Residue by residue: a nanobody against hydroxymyristoyl-ACP dehydratase

The target is hydroxymyristoyl-ACP dehydratase from Thiodictyon, and the binder is a nanobody whose residues are numbered sequentially along the chain shown.

Target sequence: MSGAGGFVIPGRHPALAGHFPNLPVVPGSLILEQVLAAWDGPFYALAFAKFHAPLSPNEPVQVRFEPPAGGAARADGLVAFRCLRANELICSGLIRVAPAQ

Starting nanobody sequence: QVQLQESGGGLVQPGGSLRLSCAASGSVSSIFAMGWYRQAPGKQREQVATITVSGSTNYADSVKGRFTISRDNAKNTVYLQMNSLKPEDTAVYYCNAYTLRGNVYRSGSWGQGTQVTVSS

Predicted complex (target, then binder):
């Protein structure tokens, strides 16, 4: 299977500020922690991340990993990731998972 | 540990209907949400629909209005009612559960999948 994972941040997660009635937005750093947790392998660096939409607690998220466009990602040790809420893109980016060749 | 068993796949003509079932067993109290995913040959697995224990649902745009996810809490079973099926819906359909791991629910329990083929 492609390197997919999934997560849900509960409203009671310790990293969330504020009360549940305020419907806090999940911090981008917490989303990135889940991306790294879903990656089954070494991690060297986050190259970049872009956040396309806010994520609320209790919303299931799918994490997908794929080579970057152009096919050079494995030679550079880069892997693309996308986080999807019901197939809506909420964030994307690149992580370095191996030294460049 | 949560075990999932899918059933209900088959061969159907375009415009037809199927109902998939996913029965959960084991540590079912740890489940926050369950979902249906599908994988066509040569493609990555994609989310089709999810339902939380509170009954909140989400659907992929490609299936909205045609597919309905539901759950029977007494049986720890979720269903996917698939209507107005199209050839593009042909895939292996997988059930997944989001279970508590530390402070986060994570998908990590998958069924073996059930084949849905929409073909004349």
């Amino acid at each position: 299977m492609s390197g997919a994972g999934g997560f849900v941040i509960p409203g009671r997660h310790p990293a969330l500020a504020g009360h549940f009635p305020n419907l806090p937005v999940v911090p981008g750093s917490l989303i990135l922690e889940q991306v790294l947790a879903a990656w089954d392998g070494p991690f060297y660096a986050l190259a970049f991340a872009k956040f396309h939409a806010p994520l609320s607690p209790n919303e299931p998220v799918q994490v997908r990993f794929e080579p970057p466009a152009g096919g050079a990602a494995r030679a550079d040790g880069l892997v693309a990731f996308r986080c999807l809420r019901a197939n809506e893109l909420i964030c994307s980016g690149l992580i370095r998972v191996a030294p460049a060749q | 540990q949560v075990q999932l068993q899918e059933s209900g796949g088959g061969l159907v003509q375009p415009g037809g209907s199927l109902r998939l079932s996913c029965a959960a067993s084991g540590s079912v109290s740890s489940i926050f949400a369950m979902g249906w995913y599908r994988q066509a040959p040569g493609k990555q697995r994609e989310q089709v629909a999810t339902i939380t224990v509170s009954g909140s649902t989400n659907y992929a745009d490609s299936v909205k209005g045609r597919f309905t996810i539901s759950r029977d809490n007494a049986k720890n079973t979720v269903y996917l009612q698939m209507n107005s099926l199209k050839p593009e819906d042909t895939a292996v359909y997988y059930c997944n559960a989001y279970t508590l791991r530390g402070n986060v629910y994570r998908s990590g329990s998958w069924g073996q999948g059930t084949q849905v083929t929409v073909s004349s």

Every structure and every change in binding described here is computed by a model that judges predicted interfaces; none has been measured.

The first design carries the replacement Tyr105Leu, in CDR3 of the binder. It is predicted to bind far more weakly than the starting design, which therefore remains the current lead. In the lead, Tyr105 pairs backbone to backbone with the target's Val8 and rests its side chain against Val8 and Pro10. With Leu105 the model finds no reliable placement, so no new contacts can be read. Leucine is nonpolar but lacks tyrosine's aromatic ring and hydroxyl, and that loss may be what matters.

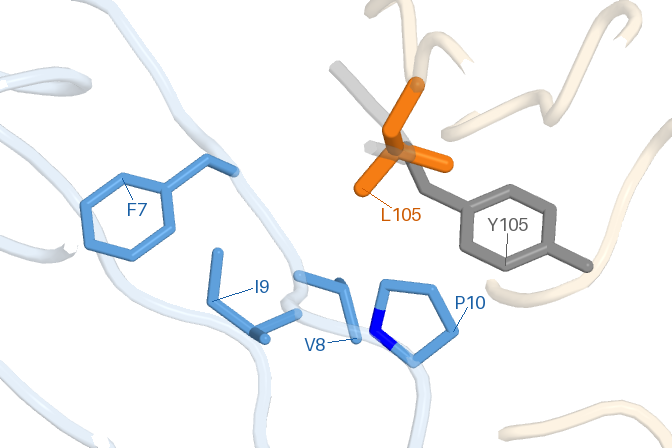
Tyr105Leu laid onto the earlier design's pose, with the old side chain in gray, the new one in orange and the target's Phe7, Val8, Ile9 and Pro10 in blue. The close-ups each come from a single predicted structure, whose polar contacts are dashed; the description keeps to bonds found in a majority of the models.

Next comes Tyr59Trp, in CDR2. This design ranks about level with the current lead and does not displace it. Tyr59 has no steady contact with the target, and Trp59 manages only a marginal one with the target's Ala86. Elsewhere, the binder's Arg45 loses its contact with the target's Met1. A larger aromatic ring probably changes little here because there is so little target surface within its reach.

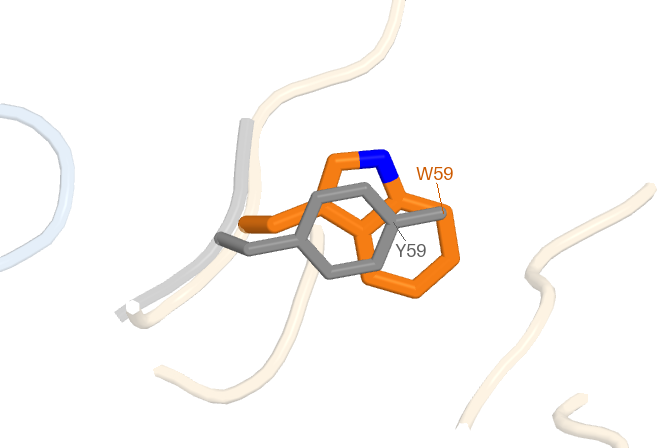
Tyr59Trp in CDR2, where no target residue lies close enough to be drawn.

Arg106Glu returns to CDR3 and reverses a charge. Predicted binding is severely impaired, and the lead stands. Arg106 hydrogen-bonds to Gln34, on a helix of the target; for Glu106 the model gives no trustworthy position. Glutamate is shorter than arginine as well as oppositely charged, so it may fail to replace that long-range contact.

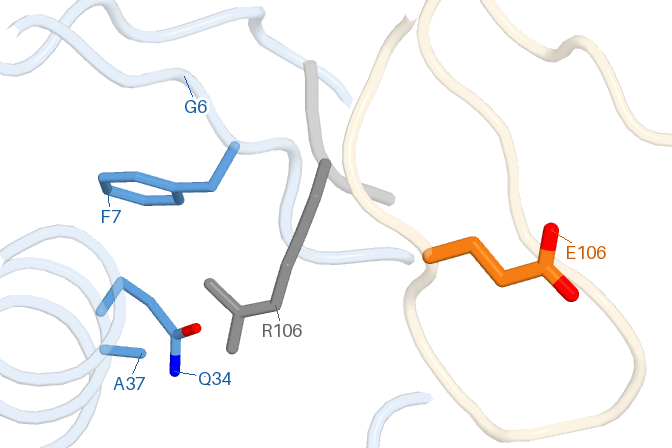
Arg106Glu laid onto the earlier design's pose, with the target's Gly6, Phe7, Gln34 and Ala37.

The following design combines Asn58Leu in CDR2 with Tyr105Arg in CDR3. It ranks far lower than the current lead, which is kept. Asn58 sits against the target's Ala86, while Tyr105 provides the Val8 and Pro10 contacts already described. Neither new residue is placed with confidence. Arg105 swaps an aromatic side chain for a charged one beside nonpolar Val8 and Pro10, a likely handicap, but the pair was tried together and the share owed to Leu58 is unknown.

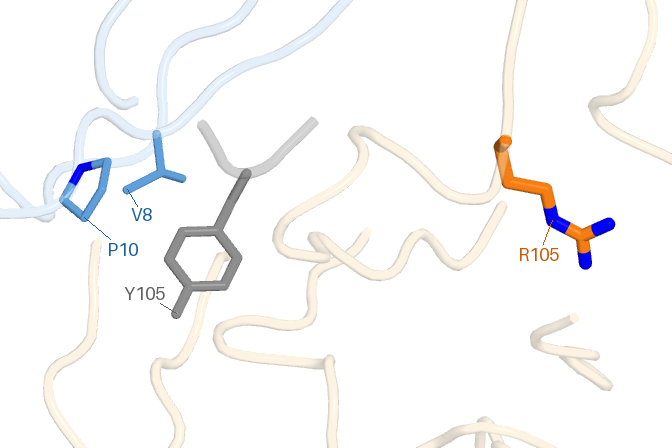
Tyr105Arg, from the design Asn58Leu/Tyr105Arg, laid onto the earlier design's pose beside the target's Val8 and Pro10.

Tyr98Trp/Tyr105Phe alters two CDR3 tyrosines while keeping both side chains aromatic. The model predicts far weaker binding, and the lead does not change. Tyr98 lies across the target's Gly6, Phe7, Val8 and Pro60, and Tyr105 covers Val8 and Pro10. Once the two are replaced, neither position can be read reliably. Both changes remove a tyrosine hydroxyl, and tryptophan is also bulkier; either could contribute, and this design cannot separate them.

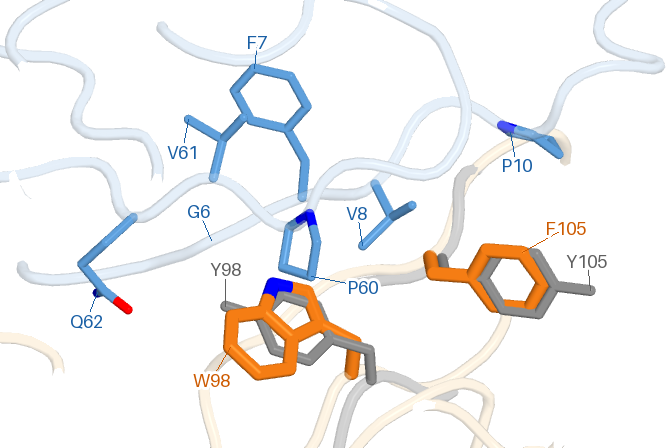
Tyr98Trp/Tyr105Phe in CDR3, with the target's Gly6, Phe7, Val8, Pro10, Pro60, Val61 and Gln62.

Thr50Gly trims a small side chain in CDR2. The resulting design is predicted to bind more weakly than the current lead, so it is not carried forward. Thr50 makes only a slight contact with the target's Pro60, and Gly50 makes none that lasts. Losing even this small side chain may leave Pro60 less well covered.

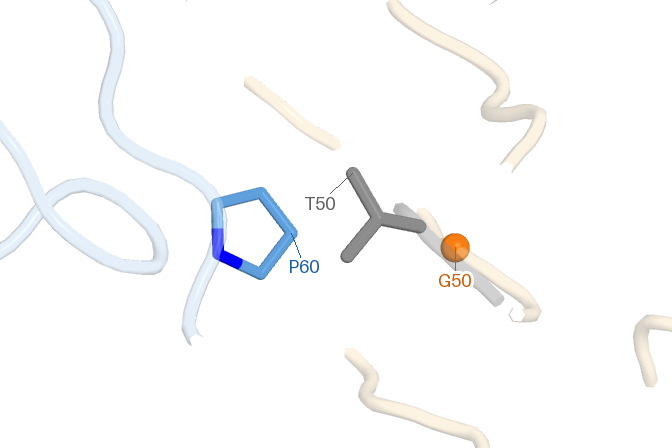
Thr50Gly in CDR2, facing the target's Pro60.

In CDR3, Asn103Gly likewise removes a side chain. It ranks lower than the lead, which stays in place. Asn103 rests on the target's His13 and Pro14; Gly103 leaves only faint contact with Pro10 and His13. Two contacts away from the edit also disappear: the hydrogen bond from the binder's Gln44 to the target's Arg64, and Arg45's contact with Met1. Glycine simply offers less surface to His13 and Pro14, which is a reasonable explanation for part of the drop.

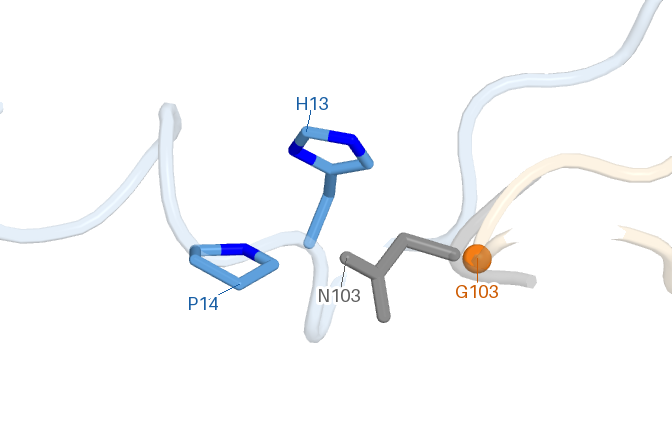
Asn103Gly in CDR3, next to the target's His13 and Pro14.

Tyr98Gly strips the side chain from the central CDR3 tyrosine. Predicted binding falls by a large margin and the current lead is retained. Tyr98 touches four target residues, Gly6, Phe7, Val8 and Pro60, whereas Gly98 has no dependable modelled position. Glycine has no side chain with which to cover that surface, so a large loss is unsurprising.

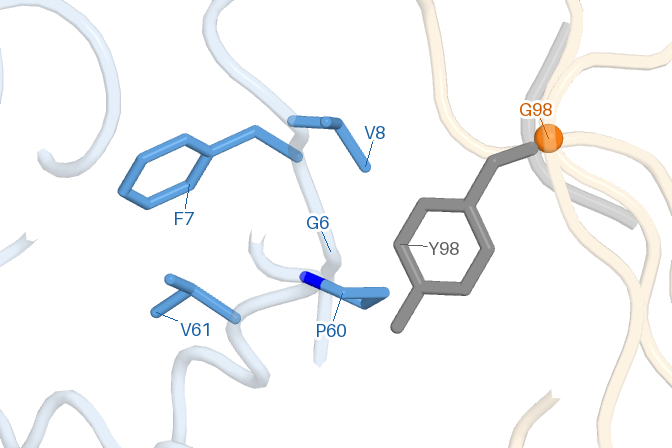
Tyr98Gly laid onto the earlier design's pose, with the target's Gly6, Phe7, Val8, Pro60 and Val61.

Tyr98Ile tests a branched, nonpolar side chain at the same place. This design, too, is predicted to be much the weaker binder, and the lead holds. The starting contacts are again those of Tyr98 with Gly6, Phe7, Val8 and Pro60, and the placement of Ile98 is too uncertain to interpret. Isoleucine is greasy but smaller than tyrosine and not aromatic, which suggests that nonpolar character alone does not meet the need here.

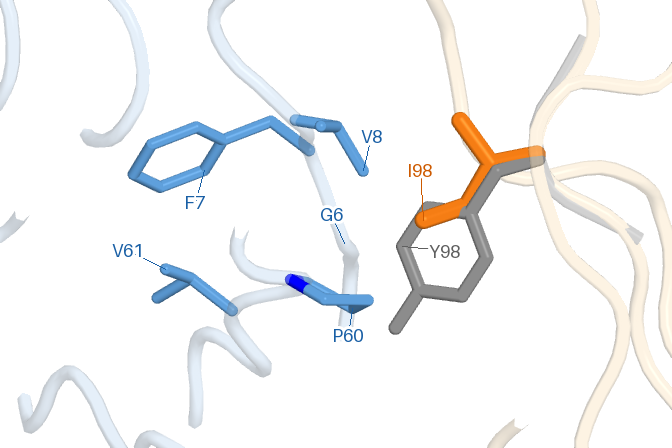
Tyr98Ile laid onto the earlier design's pose, with the target's Gly6, Phe7, Val8, Pro60 and Val61.

Phe32Gly removes an aromatic side chain from CDR1. The design is predicted to improve binding and becomes the current lead. Phe32 had rested on the target's Val8 and Asn58, and Gly32 keeps no steady contact with either. The contacts therefore do not explain the gain: on their own they would suggest a loss.

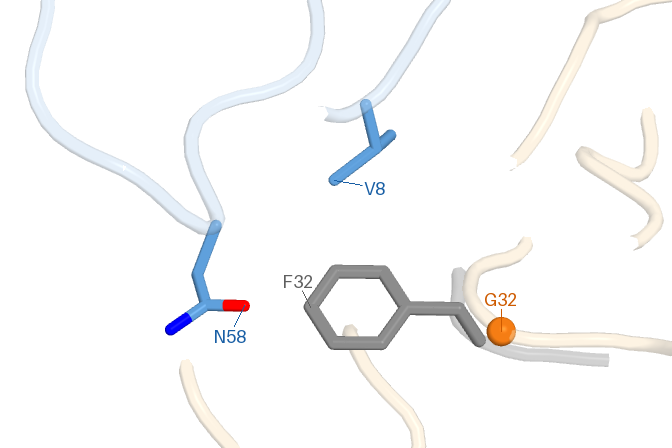
Phe32Gly in CDR1, near the target's Val8 and Asn58.

On this new background, Tyr98Trp is tried by itself. It ranks far below the current lead, and Gly32 is carried on with Tyr98 intact. Trp98 is placed this time and still lies against the target's Phe7, Val8 and Pro60, but the contact with Gly6 is gone. Tryptophan is larger than tyrosine and lacks its hydroxyl, so it may be a poorer fit even though it is aromatic and keeps most of the contacts.

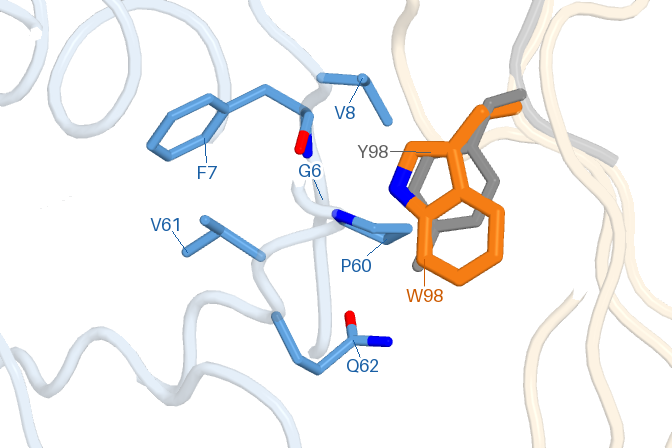
Tyr98Trp in CDR3, with the target's Gly6, Phe7, Val8, Pro60, Val61 and Gln62.

Asn103Leu puts a nonpolar side chain where a polar one stood. The model predicts tighter binding, and this design takes over as the lead, now carrying Gly32 and Leu103. Leu103 touches the same two target residues as Asn103 did, His13 and Pro14, so the list of contacts alone does not account for the gain. Leucine's nonpolar surface is probably a better match for Pro14 than asparagine's polar amide.

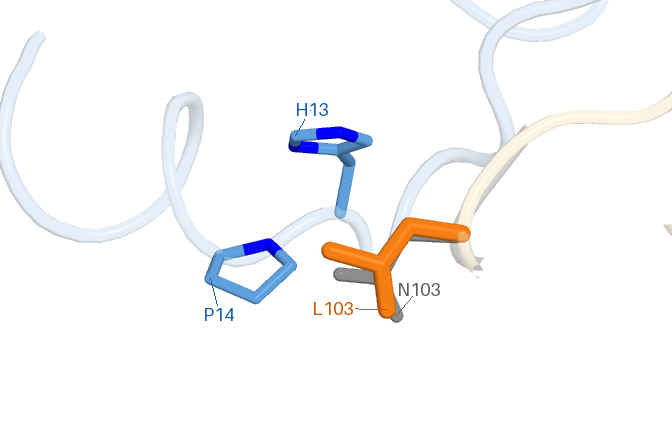
Asn103Leu in CDR3, against the target's His13 and Pro14.

Thr50Ser makes a subtle change in CDR2, keeping the hydroxyl but removing a methyl group. It is predicted to impair binding, and the lead is unchanged. Thr50 and Ser50 both contact the target's Pro60, so no contact is lost outright. Serine has slightly less nonpolar surface to set against the proline, which may be the cause.

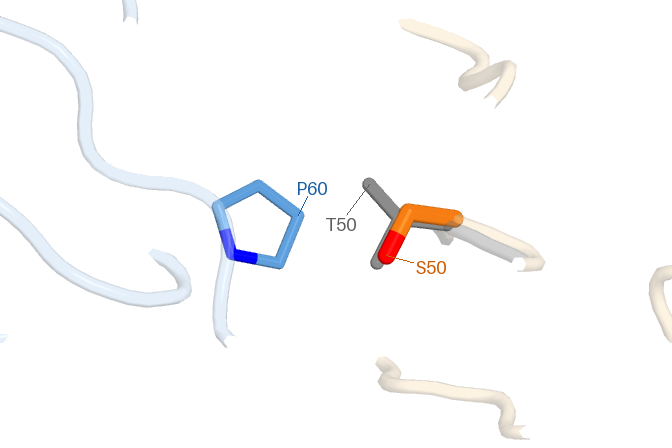
Thr50Ser in CDR2, facing the target's Pro60.

Leu103Asp/Ser107Ala changes two CDR3 positions. The design ranks lower than the current lead and is dropped. Asp103 still touches His13 and Pro14. Ala107 keeps the backbone pairing with the target's Gly6 and its contact there, but loses the hydrogen bond that the Ser107 side chain made to the backbone of Gly6. The binder's Arg106 gains contact with the target's Ala37, while Tyr37 of the binder lets go of Gln62. A charge beside Pro14 and a missing hydroxyl are both plausible costs, and their shares cannot be told apart.

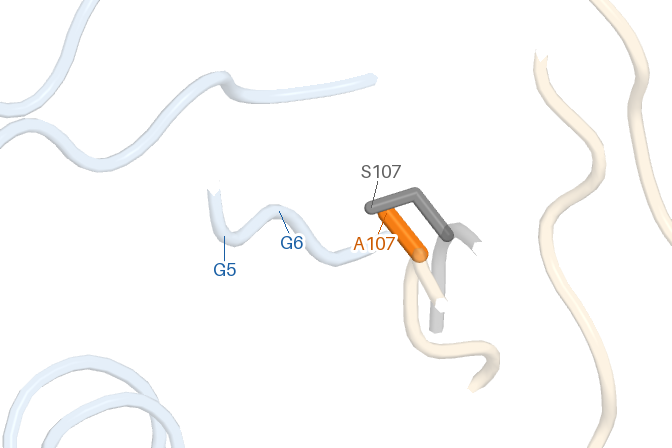
Ser107Ala, from the design Leu103Asp/Ser107Ala, beside the target's Gly5 and Gly6.

Tyr105His/Arg106Val alters two neighbors in CDR3. Predicted binding is weaker, and the lead survives. His105 preserves the backbone pairing with the target's Val8, but its side chain no longer covers Val8 and Pro10. Val106 replaces the hydrogen bond to Gln34 with glancing contacts to Gly6, Phe7 and Gln34, and valine's side chain cannot form hydrogen bonds. Ser107 also loses its side-chain hydrogen bond to the backbone of Gly6. The combined result assigns no blame to either edit alone.

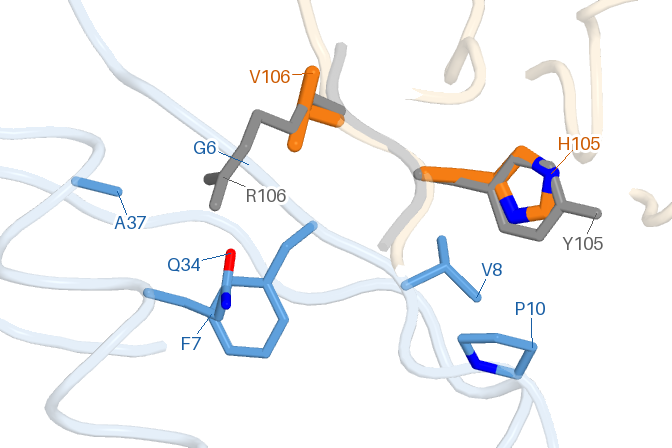
Tyr105His/Arg106Val in CDR3, with the target's Gly6, Phe7, Val8, Pro10, Gln34 and Ala37.

Arg106Glu is now repeated on the current lead. It is again predicted to bind more weakly, though the drop is less severe than on the starting design, and Arg106 stays. This time Glu106 can be placed: it brushes Gly6, Phe7 and Gln34 of the target without the hydrogen bond to Gln34. The binder's Thr52 gains contact with Pro60, while Gln47 loses a hydrogen bond from its backbone to Asn87. The shorter, negatively charged side chain seems unable to do arginine's work.

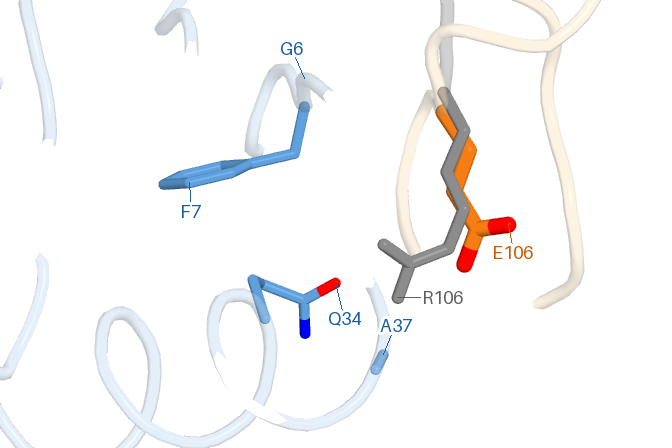
Arg106Glu in CDR3 of the current lead, with the target's Gly6, Phe7, Gln34 and Ala37.

Gly108Glu introduces a charged side chain toward the end of CDR3. This design ranks far lower than the lead, which is kept. Neither Gly108 nor Glu108 has a steady contact with the target, and no other contact is seen to change. The interface thus offers no explanation for so large a loss.

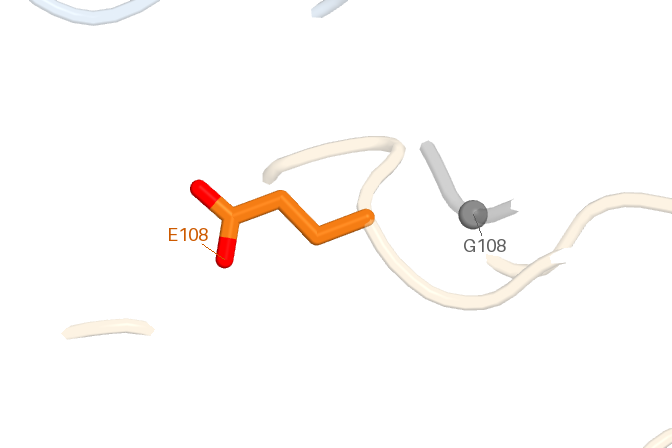
Gly108Glu in CDR3, where no target residue lies close enough to be drawn.

Val104Phe enlarges a nonpolar side chain at the tip of CDR3. Binding is predicted to be far weaker, so Val104 is retained. Val104 contacts the target's Ile9 and Gln34; Phe104 keeps Gln34 but loses Ile9. Elsewhere Arg45 gains contact with Met1, and Gln44 loses its hydrogen bond to Arg64. Phenylalanine is much larger than valine, and the space beside Ile9 may not accommodate it well.

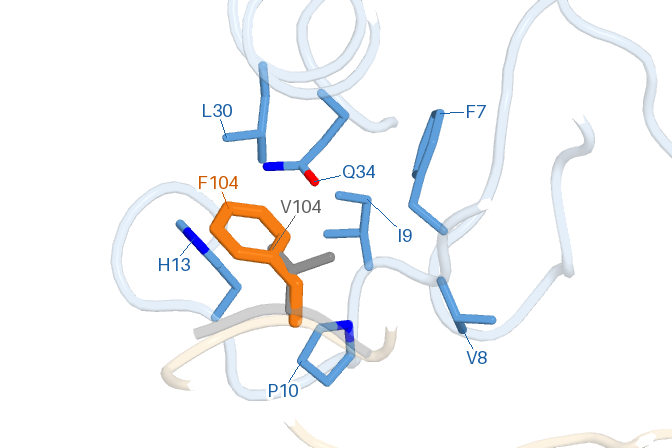
Val104Phe in CDR3, with the target's Phe7, Val8, Ile9, Pro10, His13, Leu30 and Gln34.

Gly32Phe/Ser107Leu restores the original CDR1 phenylalanine and places a larger nonpolar residue in CDR3. It ranks higher than the current lead and replaces it. Phe32 now touches the target's Val8, Asn58 and Pro60. Leu107 gives up the side-chain hydrogen bond to Gly6 but keeps the backbone pairing and reaches Gly5 as well as Gly6. Gln44 exchanges its hydrogen bond with Arg64 for others to Glu66 and the backbone of Phe65, and also meets Pro68. Against this, Tyr37 loses Gln62 and Gln47 loses its backbone hydrogen bond to Asn87. Added nonpolar contact may help, but the gain belongs to the pair.

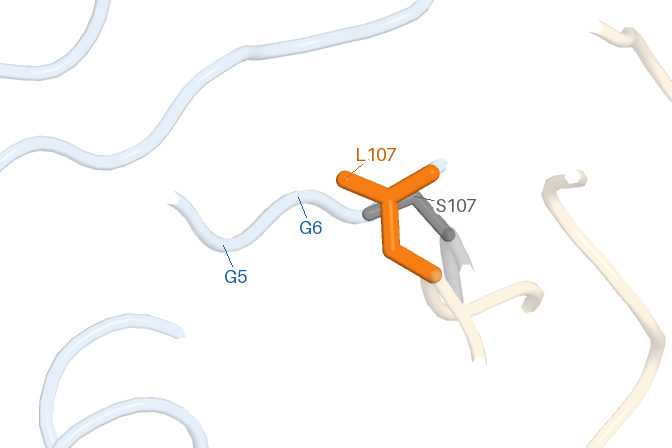
Ser107Leu, from the design Gly32Phe/Ser107Leu, beside the target's Gly5 and Gly6.

This last design is the best overall, and it is predicted to bind far more tightly than the starting one. With Phe32 restored, it differs from the start only by Asn103Leu and Ser107Leu.

Final nanobody sequence: QVQLQESGGGLVQPGGSLRLSCAASGSVSSIFAMGWYRQAPGKQREQVATITVSGSTNYADSVKGRFTISRDNAKNTVYLQMNSLKPEDTAVYYCNAYTLRGLVYRLGSWGQGTQVTVSS

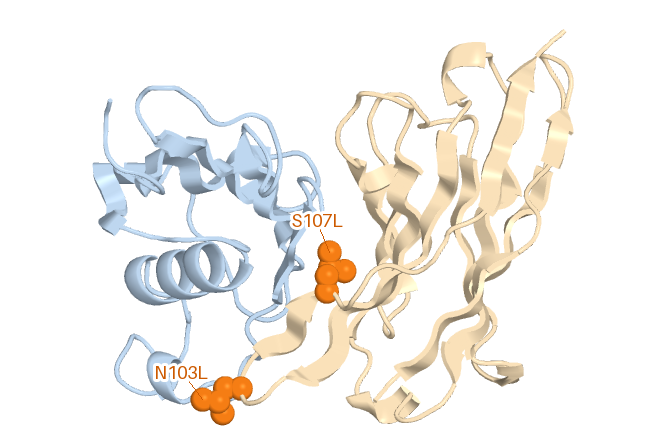
The whole final complex, with the target in pale blue, the binder in pale orange and the side chains that differ from the start as orange spheres.

What this target wants, as far as the predictions show, is a CDR3 that lies along its Gly5–Pro10 stretch and reaches its helical residues Pro14 and Gln34. Position 98 favors tyrosine: glycine, isoleucine and tryptophan each rank far lower on their own, so neither greasiness nor an aromatic ring suffices. Position 105 also favors tyrosine, against Val8 and Pro10. Leucine alone is much worse there, while arginine, phenylalanine and histidine were tried only alongside other changes.

Position 106 favors arginine, whose hydrogen bond to Gln34 is not replaced by glutamate; valine fared poorly too, but in a pair. Position 104 favors compact valine over bulky phenylalanine. At position 103, leucine suits His13 and Pro14 better than asparagine, and asparagine better than glycine; aspartate appeared only in a weaker pair. Position 107 accepts leucine in the best design, with its backbone still paired to Gly6, though that benefit was never separated from the change at position 32.

Position 32 itself remains unsettled, since glycine helped early on and phenylalanine returned in a winning pair. In CDR2, threonine at position 50 is favored over serine and glycine near Pro60, while position 59 tolerates tyrosine or tryptophan about equally. The predictions advise against shrinking or enlarging the side chains at 98 and 104 in the ways tried here, reversing the charge at 106, or placing glutamate at 108, even though the contacts do not reveal why that last change is so costly.